# Design review: a nanobody against a bacterial SRPBCC domain protein

The binder covers a largely helical face of its target, a bacterial ligand-binding SRPBCC domain-containing protein. This surface includes adjoining strand and loop segments and mixes aromatic, aliphatic and charged side chains. All structures and binding outcomes here come from computation, not measurement.

Target sequence: MKRKTVIKTSFFPASKEIIFSHLKELKTLQYVAAPMATFSPLTGAENIVWQKNHDFVFRFKLFGFLPFGVHKIHVVEFDETTYEIYTNETNTHVKVWNHRIILKSTEGGRTQYTDQVEIYAGWKTPFVYLWAEYFYEHRQKRWITLLQHSTKQEV

Starting nanobody: QVQLVESGGGSVQAGGSLRLSCAASGQTSSLDILGWFRQAPGKEREGVAALFTPLGKAYYADSVKGRFTVSLDNAKNTVYLQMNSLKPEDTALYYCAAENLGEPTPGYNGDFGYWGQGTQVTVSA

Co-folded model of the target and the binder:
């Protein structure tokens, strides 16, 4: 059975530097994924520092209420100087979830933000792929909301 | 904007059935997740069921699986929760919730964007 790749791109109203500063924070992941998916550190830690070659383990819920097991994020790349962001993720329902974030500066201090996600879940792959299409569209829309609200809070 | 209004609550003896309705109005064509939540006095709100409309797939909390069924009537823009084999521990205020994944509303702490006012279900022993 073949892997499937989701590619979603939006133009964000912020520089890649600002976007990366948000990417450092666990609460950003939690905000943009909700309510479709909820992640809580299994260790109970309030702080996560994303580090290359480290694993991060979460309690995962669908739709804010349905326990869906443990989700592991292995950080392959998270480099503030090159803006390289790549993870290998897995859980009991999805064996391959390789997520690359691509940031490309554009006109007016905006950024072209791409989520590129390679997915494998055996025979469930087509269904997980469709779910992921909605999930990353949702995440990018919530990102835009986050970035707009962040600038308005300071004004 | 979407408005959700629940109805169909009431009192019933254990073992009985009720059907809750959630009428959606406004810009309803893109509601991708439709959910039911409940809150008993002194307890936290808990999820009961959800429908992910793009796949037509329903999800249930373990405590209600096999007893409750969620469904959608697109023509009426109405979500139903059929509750069978009711138990006293099902007593709660039941809320309908919805999310437009393509145009998410800024929600409280990452919650669903739209909520109803709730309908009371009381199950007596």
């Amino acid at each position: 059975m073949k892997r499937k790749t989701v590619i979603k791109t939006s133009f964000f109203p912020a520089s890649k530097e600002i976007i990366f500063s948000h990417l450092k924070e666990l609460k950003t992941l939690q905000y943009v994924a909700a309510p479709m998916a909820t992640f809580s550190p299994l260790t109970g830690a309030e702080n996560i520092v994303w580090q290359k070659n480290h694993d991060f383990v979460f309690r995962f819920k669908l739709f804010g209420f349905l326990p869906f097991g443990v989700h592991k994020i292995h950080v392959v790349e998270f480099d503030e100087t090159t803006y390289e962001i790549y993870t290998n993720e897995t859980n009991t329902h999805v064996k391959v979830w390789n997520h690359r974030i691509i940031l490309k500066s554009t006109e007016g201090g905006r950024t072209q933000y791409t989520d590129q996600v390679e997915i494998y879940a055996g025979w469930k792959t087509p269904f997980v792929y469709l779910w992921a299409e909605y999930f990353y569209e949702h995440r990018q829309k919530r990102w835009i909301t986050l970035l707009q609200h962040s600038t308005k809070q300071e004004v | 904007q979407v408005q959700l209004v629940e109805s169909g609550g009431g009192s019933v003896q254990a073992g009985g059935s009720l059907r809750l309705s959630c009428a959606a109005s406004g810009q309803t064509s893109s509601l991708d997740i439709l959910g039911w939540f409940r809150q008993a006095p002194g307890k936290e709100r808990e999820g009961v069921a959800a429908l992910f409309t793009p796949l037509g797939k329903a999800y249930y909390a373990d405590s209600v699986k096999g007893r409750f069924t969620v469904s959608l009537d697109n023509a009426k823009n109405t979500v139903y929760l059929q509750m069978n084999s009711l138990k006293p521990e099902d007593t709660a205020l039941y809320y309908c919730a919805a999310e437009n994944l393509g145009e998410p509303t800024p929600g409280y702490n990452g919650d669903f964007g739209y909520w109803g006012q709730g309908t009371q279900v009381t199950v007596s022993a």

Numbering is sequential along each chain, not by an antibody scheme. Each round makes several binder substitutions in the template, the best design so far, so explanations for individual positions are inferences.

## Round 1: Leu55Ile + Lys57Ser + Pro106Arg

In the binder, CDR2's Leu55 rests on target Leu130, Lys57 has no steady partner, and CDR3's Pro106 meets target Thr145. The variant shows a predicted affinity gain and becomes the template.

The pose shifts, and Ile55 reaches target Trp131 and Tyr134 as well as Leu130, while Ser57 and Arg106 make no lasting contact. The branched isoleucine may fit this hydrophobic patch better.

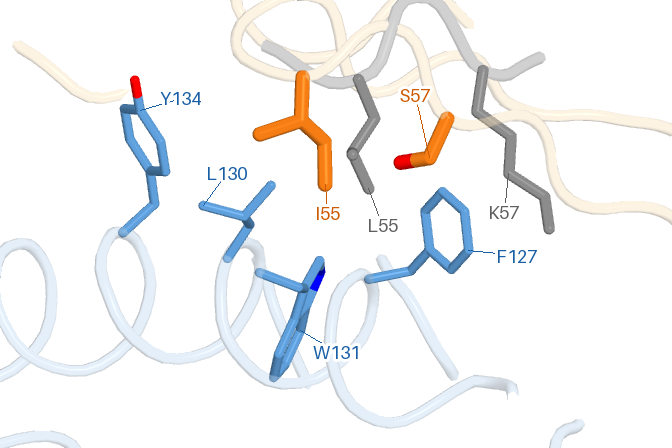
Leu55Ile + Lys57Ser near target Phe127, Leu130, Trp131 and Tyr134, with old side chains gray, new ones orange and target residues blue. The close-ups each come from a single predicted structure, whose polar contacts are dashed; a bond that most other predictions lack is treated as absent in the text.

## Round 2: Ile55Glu + Leu101Val + Tyr108Arg

Binder Ile55 lies against target Leu130, Trp131 and Tyr134, Leu101 against Pro35, Met36 and His138, and Tyr108 grazes Tyr31 and Ala34. Introducing these substitutions sharply lowers predicted affinity.

In a shifted pose, Glu55 hydrogen-bonds to the target's Trp131 backbone but packs only against Leu130. Val101 trades target Pro35 for Tyr134, and Arg108 finds no partner. A carboxylate among hydrophobic side chains is probably costly.

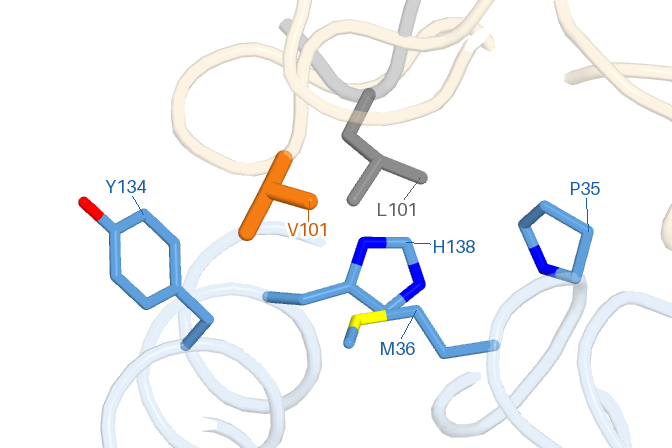
Leu101Val beside target Pro35, Met36, Tyr134 and His138.

## Round 3: Ile33Phe + Phe52Tyr + Thr105Trp

Binder Ile33 touches target Phe63, Phe52 sits among Met36, Phe63, Trp131 and Tyr134, and Thr105 has no steady contact. The resulting binder is predicted to grip far less firmly than the template.

No reliable pose emerges. A ring at 33 and a hydroxyl at 52 could crowd the hydrophobic center.

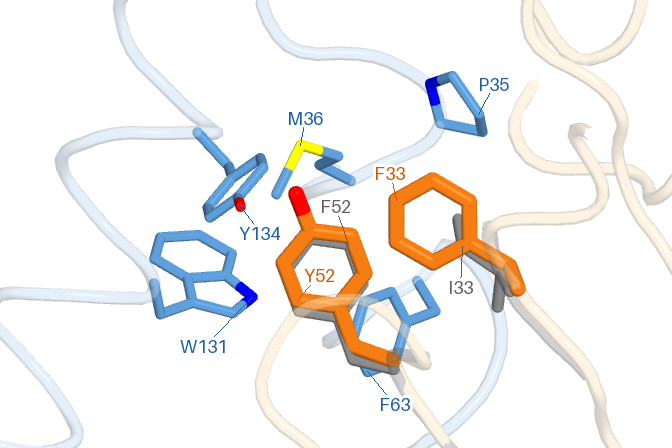
Phe52Tyr + Ile33Phe overlaid on the template's pose, near target Met36, Phe63, Trp131 and Tyr134.

## Round 4: Ile33Trp + Ile55Tyr + Tyr108Met

Binder Ile33 contacts target Phe63, Ile55 covers Leu130, Trp131 and Tyr134, and Tyr108 brushes Tyr31 and Ala34. Predicted affinity stands far below the template's.

The variant cannot be placed with confidence. Large aromatics may not fit where the two isoleucines sit.

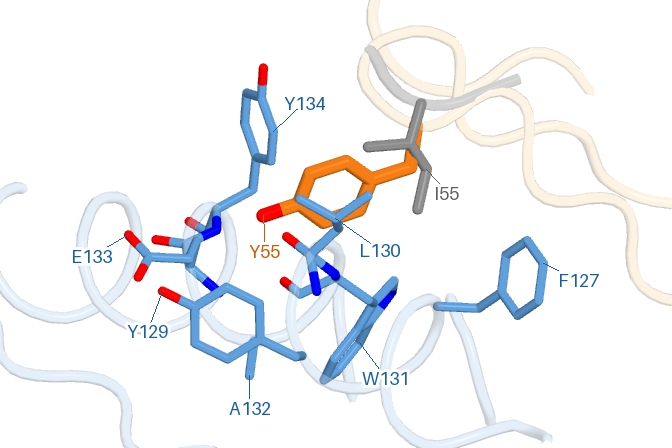
Ile55Tyr overlaid on the template's pose, near target Phe127, Leu130, Trp131 and Tyr134.

## Round 5: Ala50Gly + Tyr108Ser + Phe112Met

Binder Ala50 meets target Phe63 and Phe65, Phe112 also meets Phe65, and Tyr108 skims Tyr31 and Ala34. The prediction suggests much poorer binding.

The binding mode is unresolved. Removing a methyl and a ring plausibly weakens packing around the target's phenylalanines.

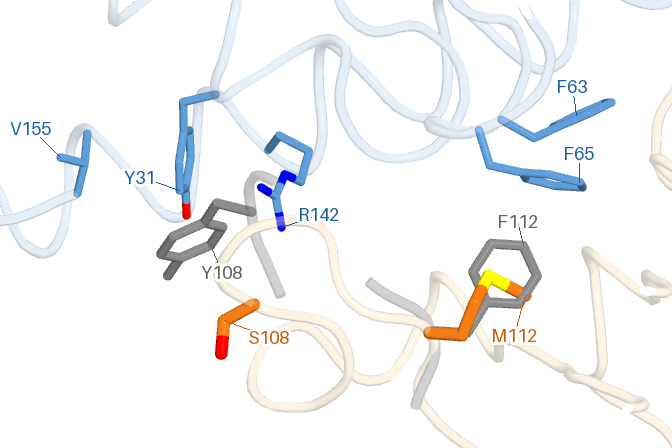
Tyr108Ser + Phe112Met overlaid on the template's pose, near target Tyr31, Phe63, Phe65 and Arg142.

## Round 6: Ala50Met + Tyr59Arg + Tyr108Leu

Binder Ala50 faces target Phe63 and Phe65, Tyr59 lies on Leu62 and Phe63, and Tyr108 lightly touches Tyr31 and Ala34. The variant shows a large predicted affinity loss.

There is no dependable pose to inspect. Methionine may overfill alanine's space, and arginine brings charge to a nonpolar surface.

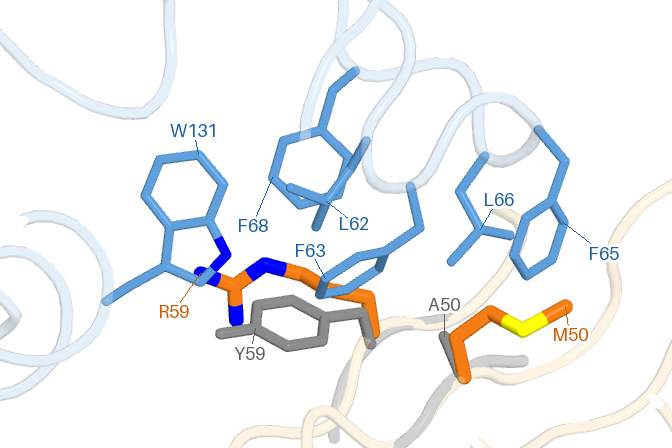
Tyr59Arg + Ala50Met overlaid on the template's pose, near target Leu62, Phe63, Phe65 and Leu66.

## Round 7: Thr28Ser + Gly102Lys + Gly107Asn

Binder Thr28 in CDR1 and both CDR3 glycines lack steady target contacts. Introducing these substitutions raises predicted affinity, and the variant becomes the template.

Lys102 lies along target Tyr134 and Glu137, forms a salt bridge with Glu137, and makes a backbone hydrogen bond to Lys141. Asn107 makes one to target Tyr31, while Ser28 stays free. The pose shifts, bringing binder Ile33 onto target Met36 and drawing Ile55 off Trp131 and Tyr134. The new polar links probably help anchor CDR3.

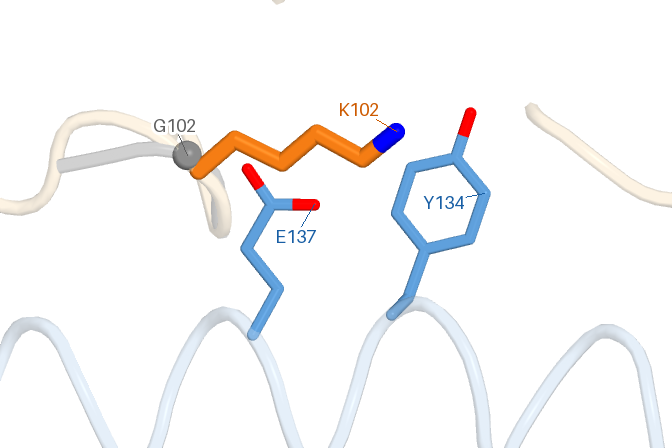
Gly102Lys beside target Tyr134 and Glu137, with the old binder overlaid on the new pose.

## Round 8: Lys102Arg + Gly110Asp + Phe112Leu

Binder Lys102 pairs with target Glu137, Gly110 grazes Tyr31, Ala34, Pro35 and Arg142, and Phe112 now rests on Pro35 and Phe63. This binder is expected to hold the target far less firmly than the template.

The pose moves and Arg102 loses lysine's contacts, so positive charge alone seems insufficient. Asp110 meets target Thr38, while Leu112 only brushes Phe63 and Phe65.

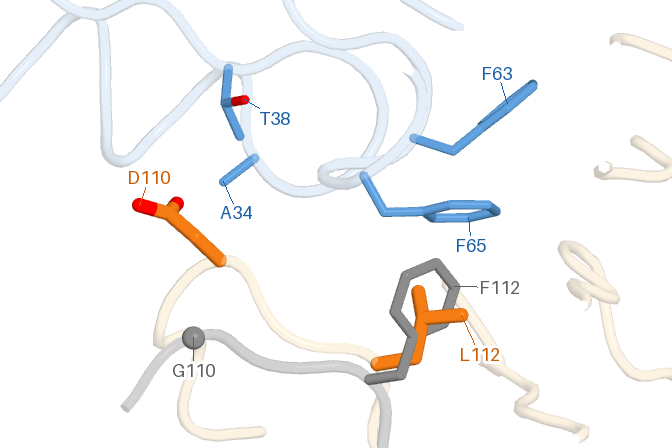
Gly110Asp + Phe112Leu near target Ala34, Thr38, Phe63 and Phe65, with the old binder overlaid on the new pose.

## Round 9: Ile33Phe + Pro104Ile + Gly110Ile

Binder Ile33 contacts target Met36 and Phe63, Pro104 contacts His138 and Lys141, and Gly110 skims the surface around Ala34. Computed affinity falls well below the template's.

Phe33 keeps both partners, Ile104 meets target Lys141 and Ile144, and Ile110 presses on Ala34. The salt bridge from binder Glu99 to target Arg142 disappears. Replacing proline and glycine may reshape CDR3 unfavorably.

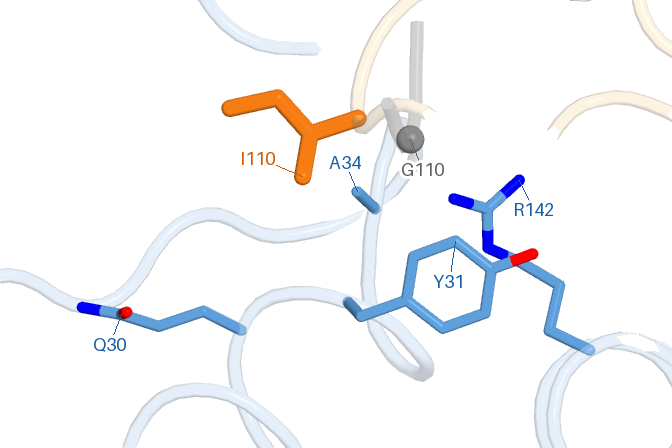
Gly110Ile near target Gln30, Tyr31, Ala34 and Arg142.

## Round 10: Gly56Asn + Lys102Ser + Tyr108Arg

Binder Gly56 has no steady partner, Lys102 engages target Tyr134, Glu137 and Lys141, and Tyr108 now lies on Thr145 and His149. Modelling suggests much weaker binding.

The pose shifts and none of the new residues holds a contact. Serine lacks the reach and charge for the salt bridge, and losing the tyrosine's packing probably adds to the cost.

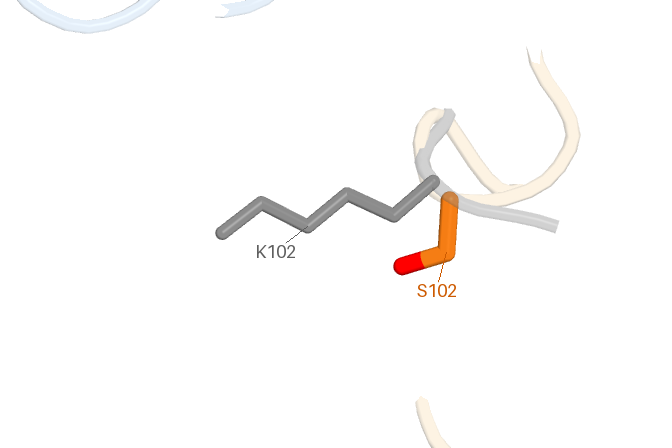
Lys102Ser, with the old binder overlaid on the new pose and no target residue near enough to draw.

## Round 11: Pro54Arg + Tyr108Asn + Phe112Tyr

Binder Pro54 touches target Tyr134, Tyr108 covers Thr145 and His149, and Phe112 covers Pro35 and Phe63. The result is a predicted affinity loss.

Arg54 retains target Tyr134, though binder Asp32, Leu101 and Lys102 lose it. Tyr112 keeps phenylalanine's packing and hydrogen-bonds to the target's Phe63 backbone, while Asn108 merely grazes Tyr31. Reduced packing along the target's helices is a likely cause.

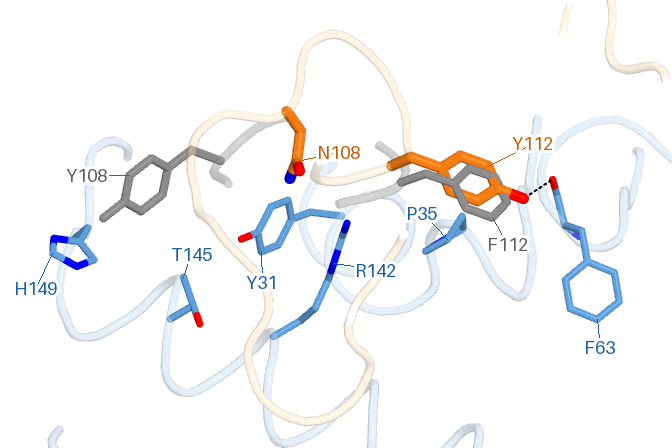
Phe112Tyr + Tyr108Asn near target Tyr31, Pro35, Phe63, Thr145 and His149.

## Round 12: Ala50Met + Glu99Gln + Gly110Tyr

Binder Ala50 meets target Phe63 and Phe65, Glu99 touches Pro35 and His138 and pairs with Arg142, and Gly110 passes close to Ala34. These substitutions greatly lower predicted affinity.

In a shifted pose, Met50 keeps both partners and Tyr110 spreads over target Ala34, Pro35 and Thr38. Neutral Gln99 retains only Pro35. The added bulk apparently cannot replace the salt bridge and may itself displace the binder.

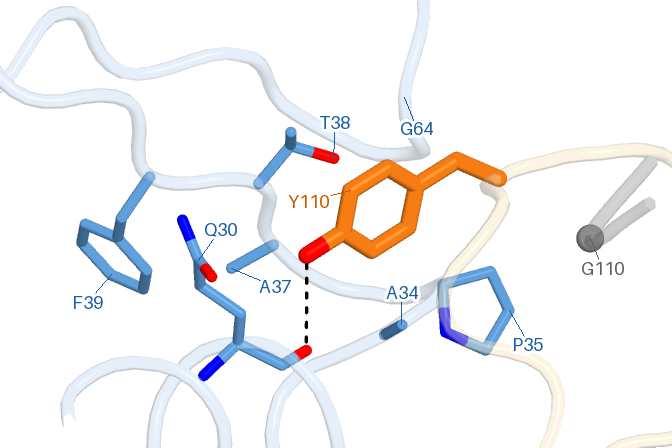
Gly110Tyr near target Ala34, Pro35 and Thr38, with the old binder overlaid on the new pose.

## Round 13: Ile33Leu + Leu101Phe + Arg106Tyr

Binder Ile33 contacts target Met36 and Phe63, and Leu101 contacts Met36, Tyr134 and His138. Arg106 rests on target Thr145 and hydrogen-bonds to Gln148. The variant is predicted to grip about as firmly as the template, which is retained.

Leu33 meets target Pro35 and Phe63, Phe101 keeps Met36 and His138, and Tyr106 reaches Tyr31, Leu146 and His149. New hydrogen bonds from CDR3 may offset the loss of binder Lys102's packing on target Tyr134 and Glu137.

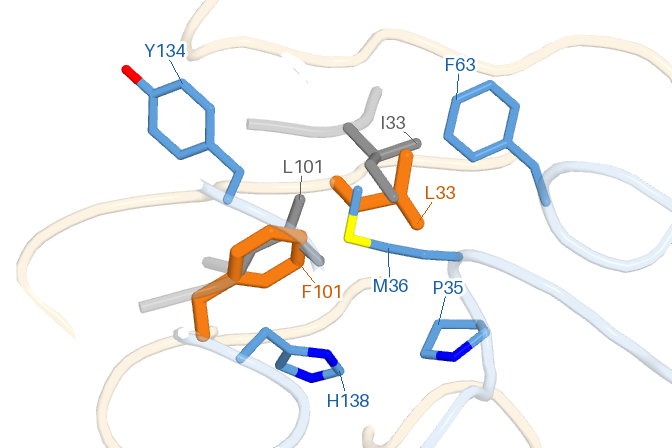
Leu101Phe + Ile33Leu near target Pro35, Met36, Phe63, Tyr134 and His138.

## Round 14: Asp32Lys + Pro54Tyr + Asp111Phe

Binder Asp32 and Pro54 both touch target Tyr134, and Asp111 makes a backbone hydrogen bond to Arg142. Expected affinity stands far below the template's.

No trustworthy pose is found. Removing two acids and adding a lysine may suit this partly basic surface poorly, and the new rings could clash.

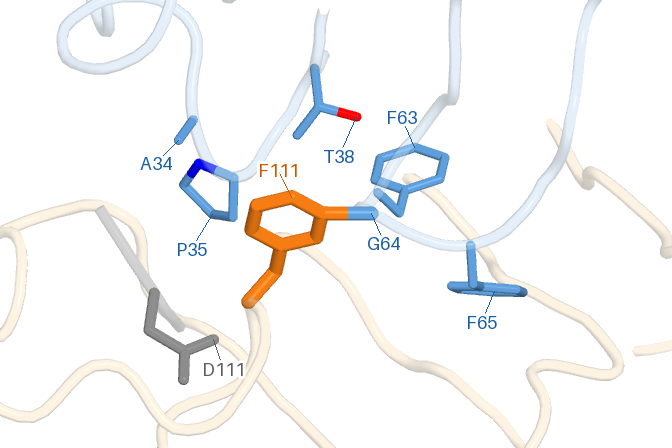
Asp111Phe near target Ala34, Pro35, Thr38, Phe63 and Phe65.

## Round 15: Ala50Met + Tyr108His + Phe112Leu

Binder Ala50 lies against target Phe63 and Phe65, Tyr108 against Thr145 and His149, and Phe112 against Pro35 and Phe63. The computation points to much poorer binding.

Met50 preserves its contacts, but His108 disengages and Leu112 keeps only target Pro35. Binder Glu99 also loses its salt bridge to target Arg142. The two original rings may brace CDR3 against the target.

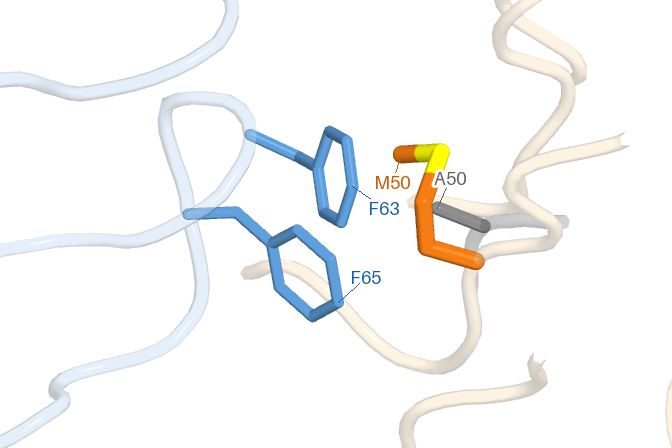
Ala50Met beside target Phe63 and Phe65.

## Round 16: Ile55Met + Lys102Arg + Phe112His

Binder Ile55 now touches target Phe127 and Leu130, Lys102 pairs with Glu137, and Phe112 sits on Pro35 and Phe63. The variant shows a steep predicted affinity loss.

The pose shifts, with Met55 on target Leu130 and Trp131 and neither Arg102 nor His112 holding a contact. Arginine again fails to reproduce the salt bridge, and histidine is probably too polar for phenylalanine's site.

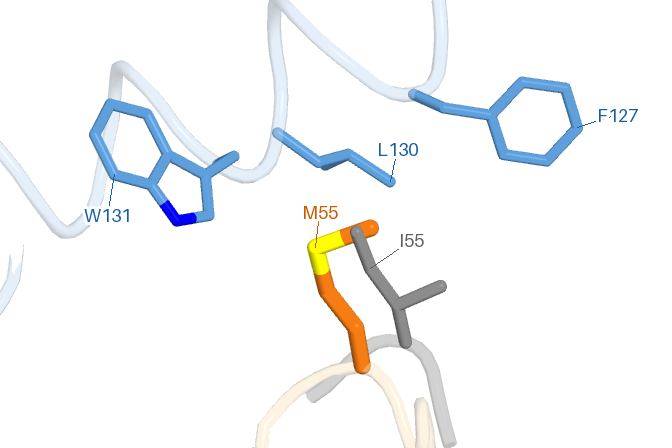
Ile55Met near target Phe127, Leu130 and Trp131.

## Round 17: Phe52Leu + Ile55Thr + Tyr59Asn

Binder Phe52 nestles among target Met36, Phe63, Trp131 and Tyr134, Ile55 meets Phe127 and Leu130, and Tyr59 meets Phe63 and Leu66. Introducing these substitutions lowers predicted affinity substantially.

The complex has no reliable geometry. All three substitutions shrink CDR2 side chains, probably removing too much hydrophobic surface.

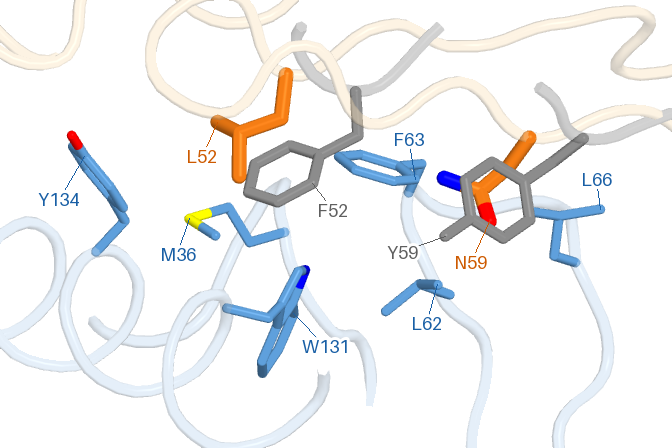
Phe52Leu + Tyr59Asn overlaid on the template's pose, near target Met36, Phe63, Leu66, Trp131 and Tyr134.

## The final design

The best design is the round 7 template, carrying Thr28Ser + Leu55Ile + Lys57Ser + Gly102Lys + Pro106Arg + Gly107Asn. It is predicted to bind far better than the starting nanobody, with a confidently modelled interface.

Final sequence: QVQLVESGGGSVQAGGSLRLSCAASGQSSSLDILGWFRQAPGKEREGVAALFTPIGSAYYADSVKGRFTVSLDNAKNTVYLQMNSLKPEDTALYYCAAENLKEPTRNYNGDFGYWGQGTQVTVSA

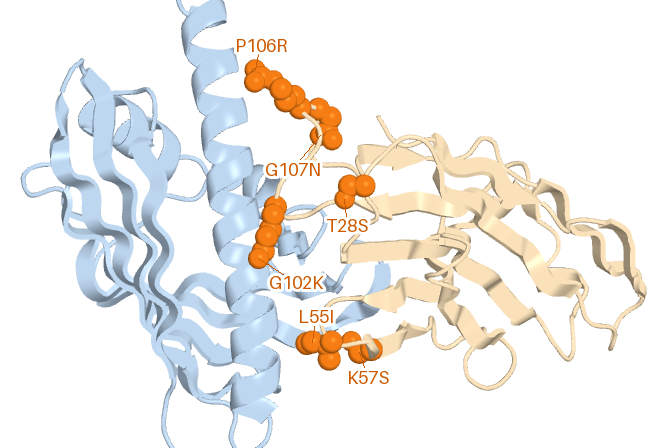
The final complex, with the target pale blue, the binder pale orange and side chains that differ from the start as orange spheres.

## What this target wants

The predictions favor close hydrophobic packing around target Met36, Phe63, Phe65, Leu130, Trp131 and Tyr134. In the binder, that means phenylalanine at 52 and 112, alanine at 50, isoleucine at 55, tyrosine at 59, and isoleucine or leucine at 33, supported by framework Phe37.

Along the target's charged helix, they favor binder Lys102 opposite Glu137, Glu99 opposite Arg142, and Tyr108 over Thr145 and His149. Backbone hydrogen bonds from binder Leu101, Lys102, Asn107 and Asp111 complete the interface. Binder positions 101 and 106 appear able to accept aromatics, though without a predicted gain.

The predictions disfavor aromatics at binder position 33, resizing Ala50, polar residues at 55, any tested side chain at Gly110, arginine or serine at 102, and losing the rings at 52, 59, 108 or 112. No substitution is tested alone, so these preferences remain inferences from combined changes.